The target is the perlucin-like protein from the clam Ruditapes philippinarum, and the binder is a minibinder of 66 residues.

Target sequence: MQTHFIVWLFTCFAIISVYQACDPGWKSFQDSCYQFFTELKSWPDAKAHCESIESHLVIVMTSDENNFLKSYLRQIRHTQHIDQVWMDGDDFKSEGSWIWDNTGEKFEILDWGPGEPNQNGGEEDCVSFYSHDNFRWNDEHCNKNFNFLCEYELYTNESSILG

Starting design: QQQMRQQLEEMLQYLQRNAAKIGLSYLRFKLSRFERYSERADPGNRDAVQKLLKYLKEQIEKKEQQ

Co-folded model of the target and the binder:
């Protein structure tokens, strides 16, 4: 009984390990790897942190990716207090015109929480996942300190060119 | 290297199956990333990444004309 159970566990674990290409501790989805950070940082500092580890703040380009990330954050919320989680979006260039800062591309999918975006000022705003809205999106002053997600794409890091 | 090739092929399949739902910004993002990768890809992956790049370029052109 015990030996058969142990063999099954090792087999399943080995199969899962073989299919993941992300660095240890990073969560995999499609060709991207994600890491949640418990440290609280302003948007600019979170952006700089992700860049220092050869990644970027998370960019949400499809509904499939958004649904995966919301589910991932809901799992983390079971053991971590989360208010908001920074992603790469801002409206710096033109107020109310949201772009992914890393690429300069406009948002193609949207998941704003009720009444969002609601900022009307001259202050620059950034985009977060908002725990209160079950991780739908919120606009917030970029100087606020929140958790953040970093992302890197497989094959976009300085990888070895070996044949 | 075989694992990387499989992941490139799976990405192409995803793009093909979801072509109607995938927007121009996503396609441009992936094109930029895979063009950078293609400059440094090992020889065993070059045909897979070139096939992916061709598809991305074709889809971008198609969507830009709509």

All structures and effects described here are computed, with each predicted complex judged at its binding interface; none has been measured.

The first mutant changes the starting design, which is the best design so far, by Q1D/M4I/F29Y. Q1, at the binder's N-terminus, has no lasting contact with the target. M4, on helix 1, packs against target Y155, and F29, on helix 2, lies against target M61, T103 and E153. Variant Q1D/M4I/F29Y, scored against the target: a predicted gain in affinity. It becomes the best design so far. Y29 keeps all of F29's packing and adds a hydrogen bond to E153, while I4 shifts to Q20 and D1 stays free. The added hydroxyl plausibly helps beside an acidic residue, though the three edits are not separated.

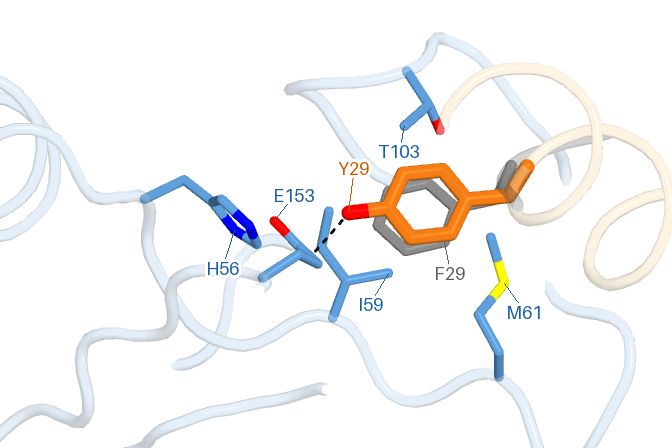
Close-up of F29Y with target residues M61, T103 and E153; the old side chain is gray, the new one orange and the target's residues blue. Dashes in these pictures mark polar contacts in a single prediction; the text counts only contacts that most of the models share.

The next mutant applies Y14S/R33N to that design. Y14, on helix 1, packs on target D64 and hydrogen-bonds to it; R33, on helix 2, forms a salt bridge with target E153. With Y14S/R33N installed, the binder is expected to prove an inferior binder, and the best design so far stands. Neither new side chain is placed with confidence. Serine lacks the aromatic ring and asparagine the positive charge, so both contacts are probably weakened.

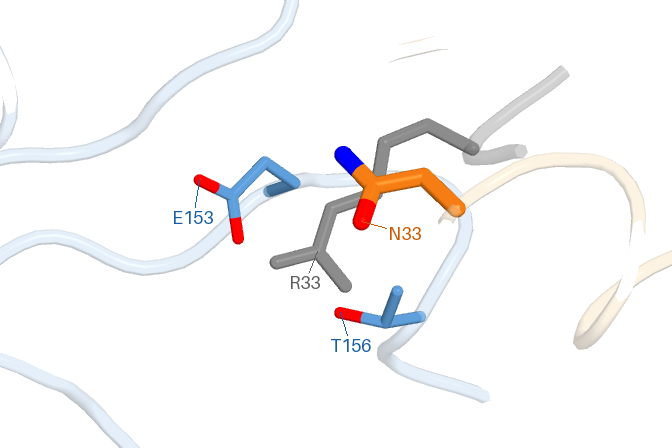
Close-up of R33N with target residues E153 and T156.

Q3M/G23K/D42Y is tried next on the best design so far. Q3, on helix 1, lightly touches target Y19 and Q20; G23, in the loop before helix 2, grazes target E108; D42, in the loop after helix 2, grazes target G163. The Q3M/G23K/D42Y variant of the binder is predicted to lose a great deal of affinity, and it is set aside. The model gives no reliable position for any of the three replacements. A lysine near E108 should suit its charge, so the contacts do not explain the size of the loss.

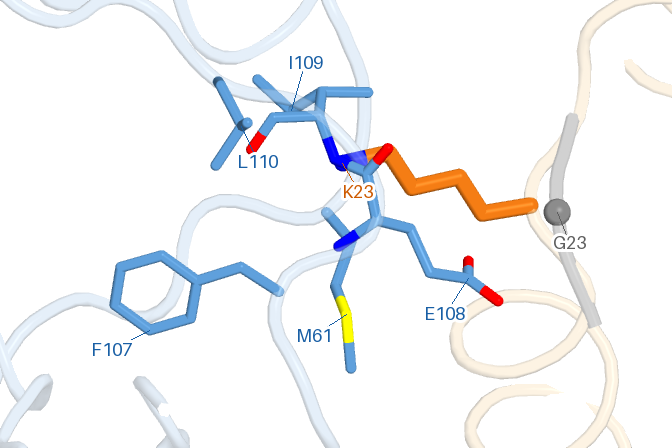
Close-up of G23K, laid onto the earlier design's pose, with target residues E108 and neighbors F107 and I109.

Another mutant of the best design so far carries L24V/F34Y, both on helix 2. L24 hydrogen-bonds to target E108 through its own backbone, and F34 packs on target Y155. Bottom line on L24V/F34Y: improved binding, as predicted, and the mutant becomes the best design so far. V24 keeps the backbone hydrogen bond. Y34 keeps the packing on Y155 and gains a hydrogen bond to D31, which is the likelier source of the gain, since a tyrosine offers a polar group that phenylalanine lacks.

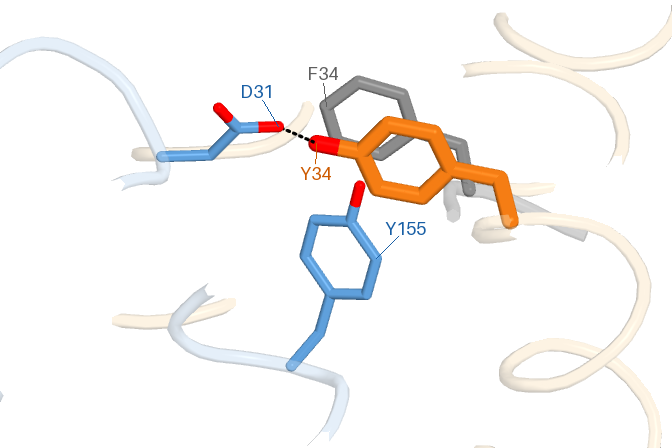
Close-up of F34Y with target residues D31 and Y155.

From this design, the edits G23D/Y34F are made. G23 lies at the edge of target E108, and Y34 holds its hydrogen bond to D31 and its packing on Y155. Variant G23D/Y34F, scored against the target: a large predicted loss in affinity, so the best design so far is unchanged. The model is unsure where either new residue sits. Phenylalanine cannot hydrogen-bond to D31, and an aspartate near E108 would bring like charges together; either could contribute.

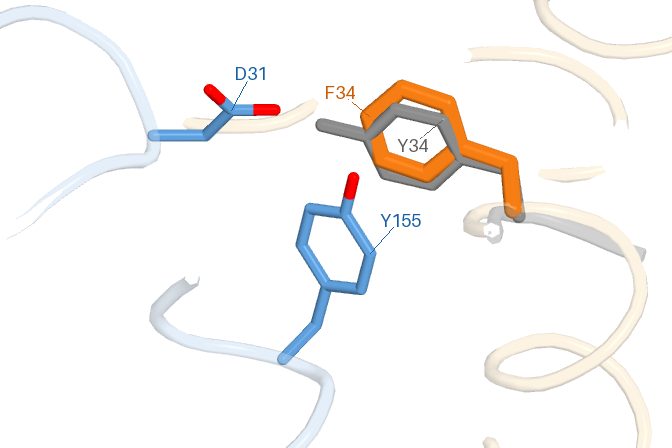
Close-up of Y34F, laid onto the earlier design's pose, with target residues D31 and Y155.

Q3R/Y14W, both on helix 1, come next on the best design so far. Q3 now packs on target Y19, while Y14 packs on Q30 and D64 and hydrogen-bonds to D64. With Q3R/Y14W installed, the binder is modelled as an inferior binder and is not carried forward. R3 makes only glancing contact with S17, V18 and Q20. W14 keeps the packing on Q30 and D64 but not the hydrogen bond, a loss that may matter more than its larger ring.

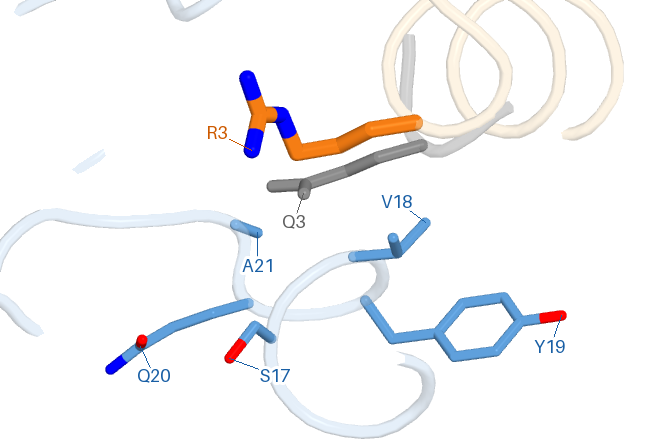
Close-up of Q3R with target residues V18, Y19 and Q20.

The next mutant of the best design so far is Y29F/K30M, on helix 2. Y29 packs on target M61 and T103 and hydrogen-bonds to E153; K30 forms a salt bridge with target D31. The Y29F/K30M variant of the binder is predicted to lose affinity heavily, and the best design so far remains. Neither side chain settles into a trustworthy position. The edits remove a hydroxyl and a positive charge, each facing an acidic target residue, which probably accounts for the loss between them.

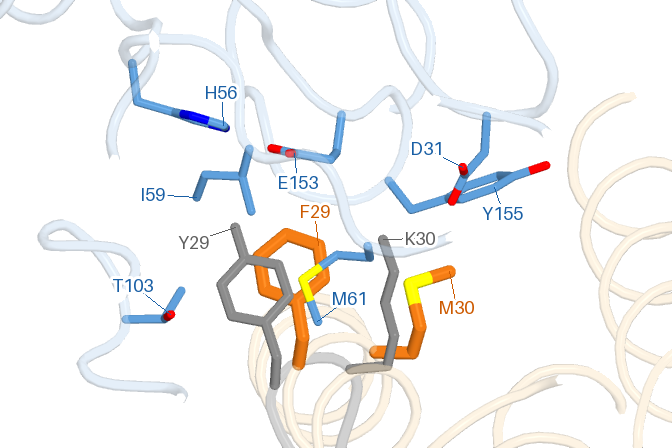
Close-up of Y29F and K30M with target residues D31, M61, T103 and E153.

R33H/Q65A is then made on the best design so far. R33 forms its salt bridge with target E153 and packs on Y155 and T156, whereas Q65, near the end of helix 3, has no lasting target contact. Bottom line on R33H/Q65A: improved binding, by prediction, and this is the new best design so far. H33 packs on E153 and T156, and its side chain hydrogen-bonds to the backbone of L154. That bond may compensate for the lost salt bridge, though the contacts alone do not show why the exchange is favorable.

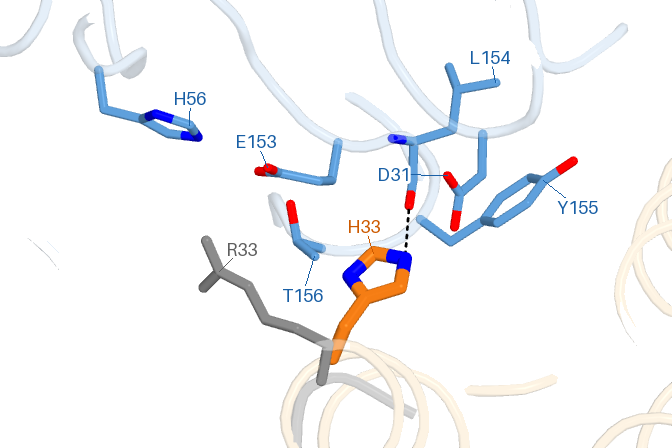
Close-up of R33H with target residues E153, L154, Y155 and T156.

On this design, Q3Y/R40F is tried. Q3 packs on target Y19, and R40, near the end of helix 2, forms a salt bridge with target E158. Variant Q3Y/R40F, scored against the target: a predicted loss in affinity, and the mutant is dropped. Y3 finds no lasting contact, and F40 packs on N157 instead. Phenylalanine has no charge to offer E158, a probable part of the cost.

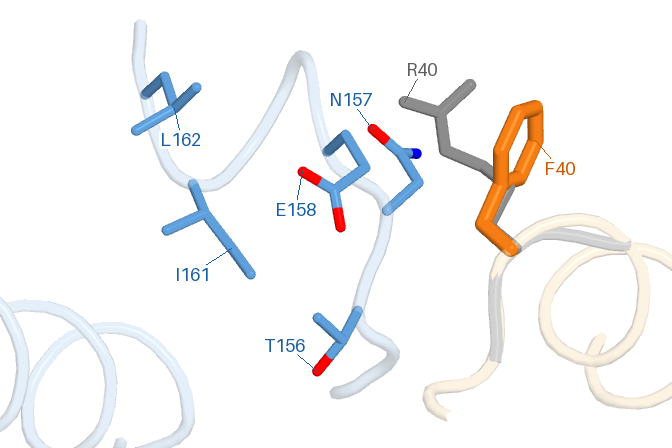
Close-up of R40F with target residues N157, E158 and I161.

The next mutant of the best design so far combines Q3V/S25K. Q3 again packs on Y19. S25, near the start of helix 2, packs on target E105 and E108, hydrogen-bonds to both, and makes a further hydrogen bond to E108 through its backbone. With Q3V/S25K installed, the binder is expected to prove a far inferior binder, so the best design so far is kept. Neither replacement has a dependable position. Lysine's charge should suit two glutamates, so its bulk in place of a small serine is the likelier problem.

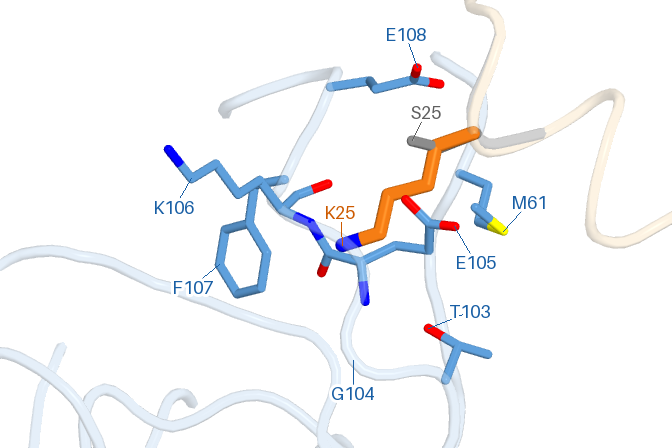
Close-up of S25K, laid onto the earlier design's pose, with target residues E105 and E108.

Q7L/N18E, both on helix 1, are made on the best design so far. Q7 hydrogen-bonds to target Y155, and N18 lightly touches target D64. The Q7L/N18E variant of the binder gains affinity in the prediction and becomes the best design so far. L7 packs on D31 rather than bonding to Y155, and E18 places a negative charge close to that of D64. Neither change looks clearly favorable on paper, so the contacts leave the gain unexplained.

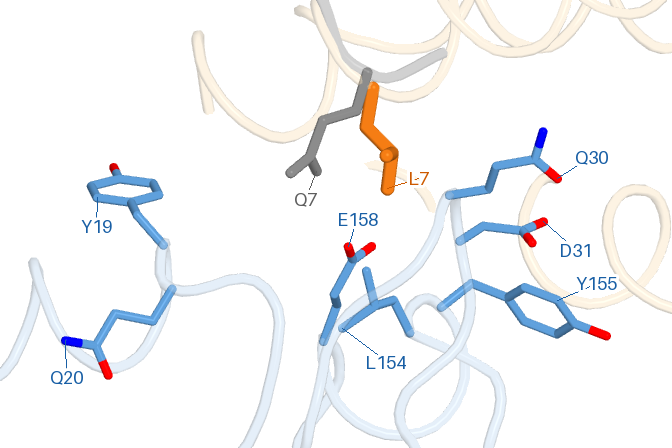
Close-up of Q7L with target residues D31 and Y155.

D42E/Q50D follows on this design. D42 lies in the loop after helix 2 and Q50 on helix 3; neither has a lasting contact with the target. Bottom line on D42E/Q50D: binding essentially unaffected, according to the model, and the best design so far stays in place. E42 and D50 make no lasting contact either, which fits the small effect.

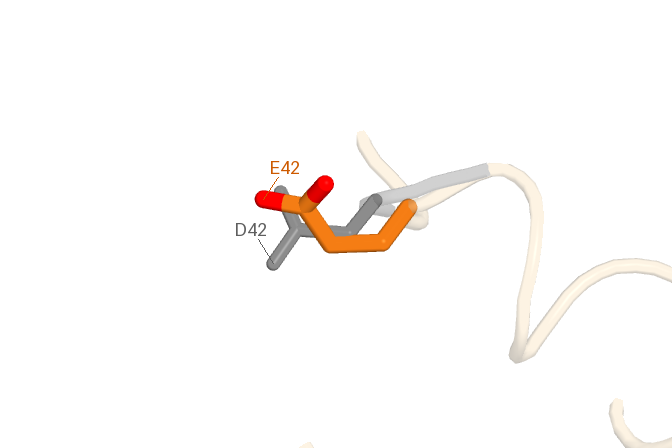
Close-up of D42E, with no target residue close enough to be drawn.

Y14I/K21R is the next mutant of the best design so far. Y14 packs on target Q30 and D64 and hydrogen-bonds to D64, and K21, at the end of helix 1, lightly touches D64. Variant Y14I/K21R, scored against the target: a large predicted loss in affinity, and it goes no further. Neither new side chain is confidently placed. R21 preserves the positive charge, so the loss more likely reflects isoleucine, which has neither ring nor hydroxyl.

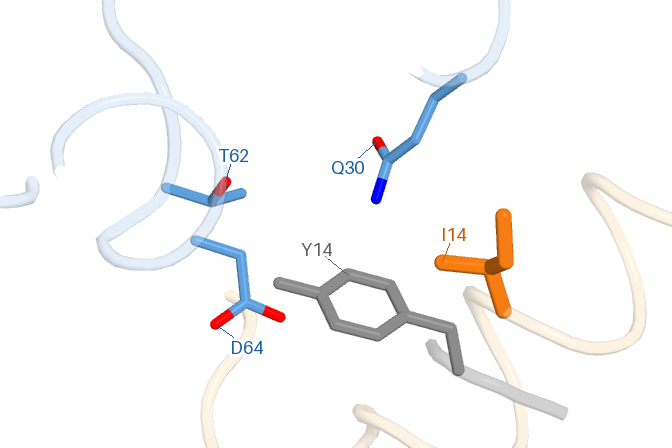
Close-up of Y14I with target residues Q30 and D64.

The best design so far next receives K21N/H33V. K21 skims target D64, and H33, on helix 2, packs on target E153 and Y155. With K21N/H33V installed, the binder is predicted to be an inferior binder, and it is not adopted. N21 has no lasting contact. V33 packs on E153, Y155 and T156, and L8 gains packing on Y155, so contact is not what is missing; the loss of polar character at both positions, including lysine's charge near D64, may be.

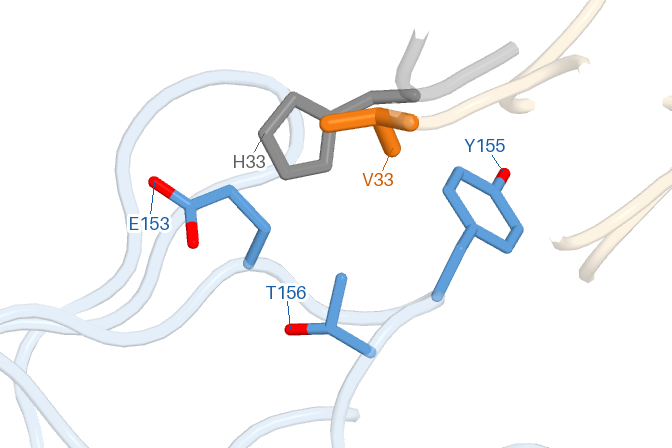
Close-up of H33V with target residues E153, Y155 and T156.

R28H/R40F, both on helix 2, are tried on the best design so far. R28 brushes target E105 and R40 brushes target I161. The R28H/R40F variant of the binder loses affinity in the prediction, leaving the best design so far as it was. H28 has no lasting contact, while F40 packs on I161. The added hydrophobic packing evidently does not offset the rest, perhaps because two positive charges are reduced or removed near an acidic surface.

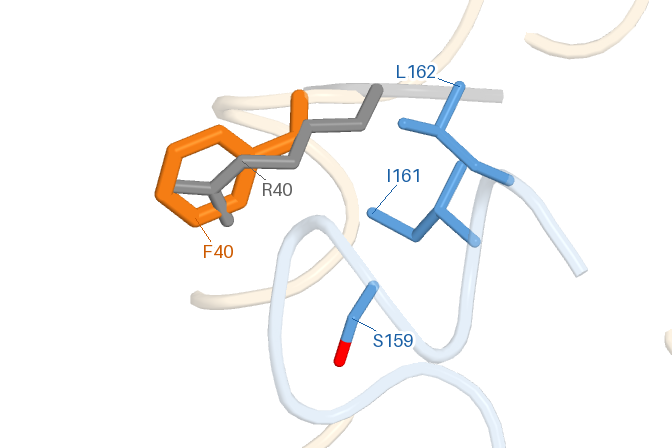
Close-up of R40F with target residues S159, I161 and L162.

Q2E/G44E is made on the best design so far. Q2, on helix 1, and G44, at the start of helix 3, are both without lasting target contact. Bottom line on Q2E/G44E: binding about the same, as computed, and the best design so far is retained. The two glutamates also stay clear of the target. R40 gains a hydrogen bond to the backbone of Y155, with no visible benefit overall.

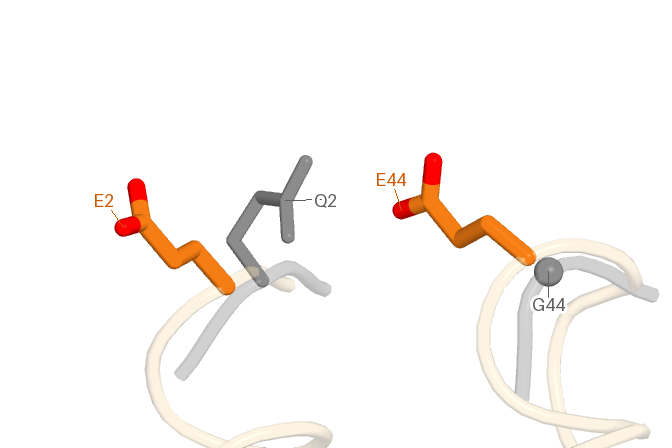
Close-up of Q2E and G44E, with no target residue close enough to be drawn.

Y37I/L56I is also tried on the best design so far. Y37, on helix 2, packs on target Y155, and L56, on helix 3, has no lasting target contact. Variant Y37I/L56I, scored against the target: almost no predicted change in affinity, so the best design so far is not replaced. I37 packs on Y155 and I161, I56 remains free, and R40 gains hydrogen bonds to the backbones of Y155 and T156. Position 37 seems to need a hydrophobic surface more than an aromatic ring.

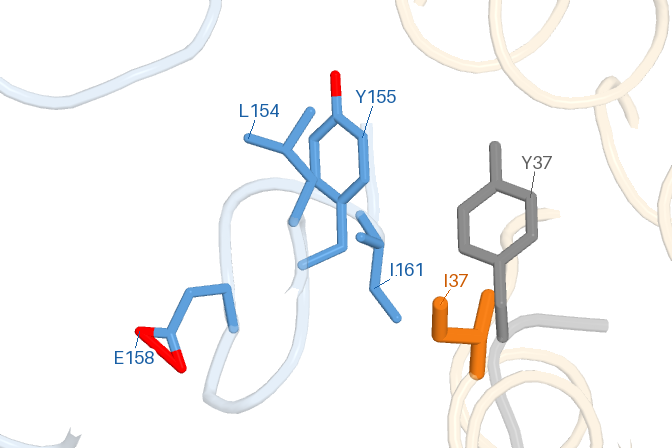
Close-up of Y37I with target residues Y155 and I161.

The best design overall is the Q7L/N18E mutant, which also carries the earlier Q1D/M4I/F29Y, L24V/F34Y and R33H/Q65A edits. It is predicted to bind far better than the starting design, with a confidently modelled interface.

Final design: DQQIRQLLEEMLQYLQREAAKIGVSYLRYKLSHYERYSERADPGNRDAVQKLLKYLKEQIEKKEAQ

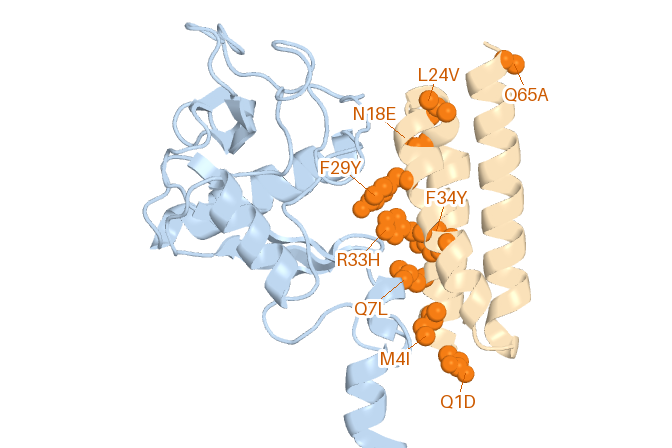
The whole final complex, with the target pale blue, the binder pale orange and the side chains that differ from the start shown as orange spheres.

The predictions favor a binder that meets this target mainly through helix 2, supported by helix 1. The target surface offers acidic residues, D31, D64, E105, E108 and E153, set among hydrophobic and aromatic ones such as M61 and Y155. Tyrosine suits this mixture. At positions 29 and 34 it packs and hydrogen-bonds at once; both gains from phenylalanine came with other edits, as did both losses on reverting. Y14 does the same beside Q30 and D64, and serine, tryptophan and isoleucine there all fall in predicted losses, each with a second edit.

K30 is best kept for its salt bridge with D31, and S25 for its compact fit between E105 and E108. G23 is best left alone, since neither lysine nor aspartate is tolerated in the mutants that carry them. Position 33 favors histidine over arginine, while asparagine and valine appear only in losing mutants. Q3 is also safest unchanged, as methionine, arginine, tyrosine and valine all accompany losses. R40 is better left as arginine than made phenylalanine, and position 37 accepts either tyrosine or isoleucine.

The things to avoid are stripping hydroxyls or positive charge from side chains that face the acidic residues, and trading them for hydrophobic contact alone. L7 and E18 arrive together in a predicted gain, so E18's closeness to D64 is tolerated there rather than shown to help. Edits far from the target, as at positions 2, 42, 44, 50 and 56, mostly change little, although D42Y appears in a heavily losing mutant. Because nearly every edit was tested in company, these preferences are firmest where several mutants agree, as at positions 3 and 14.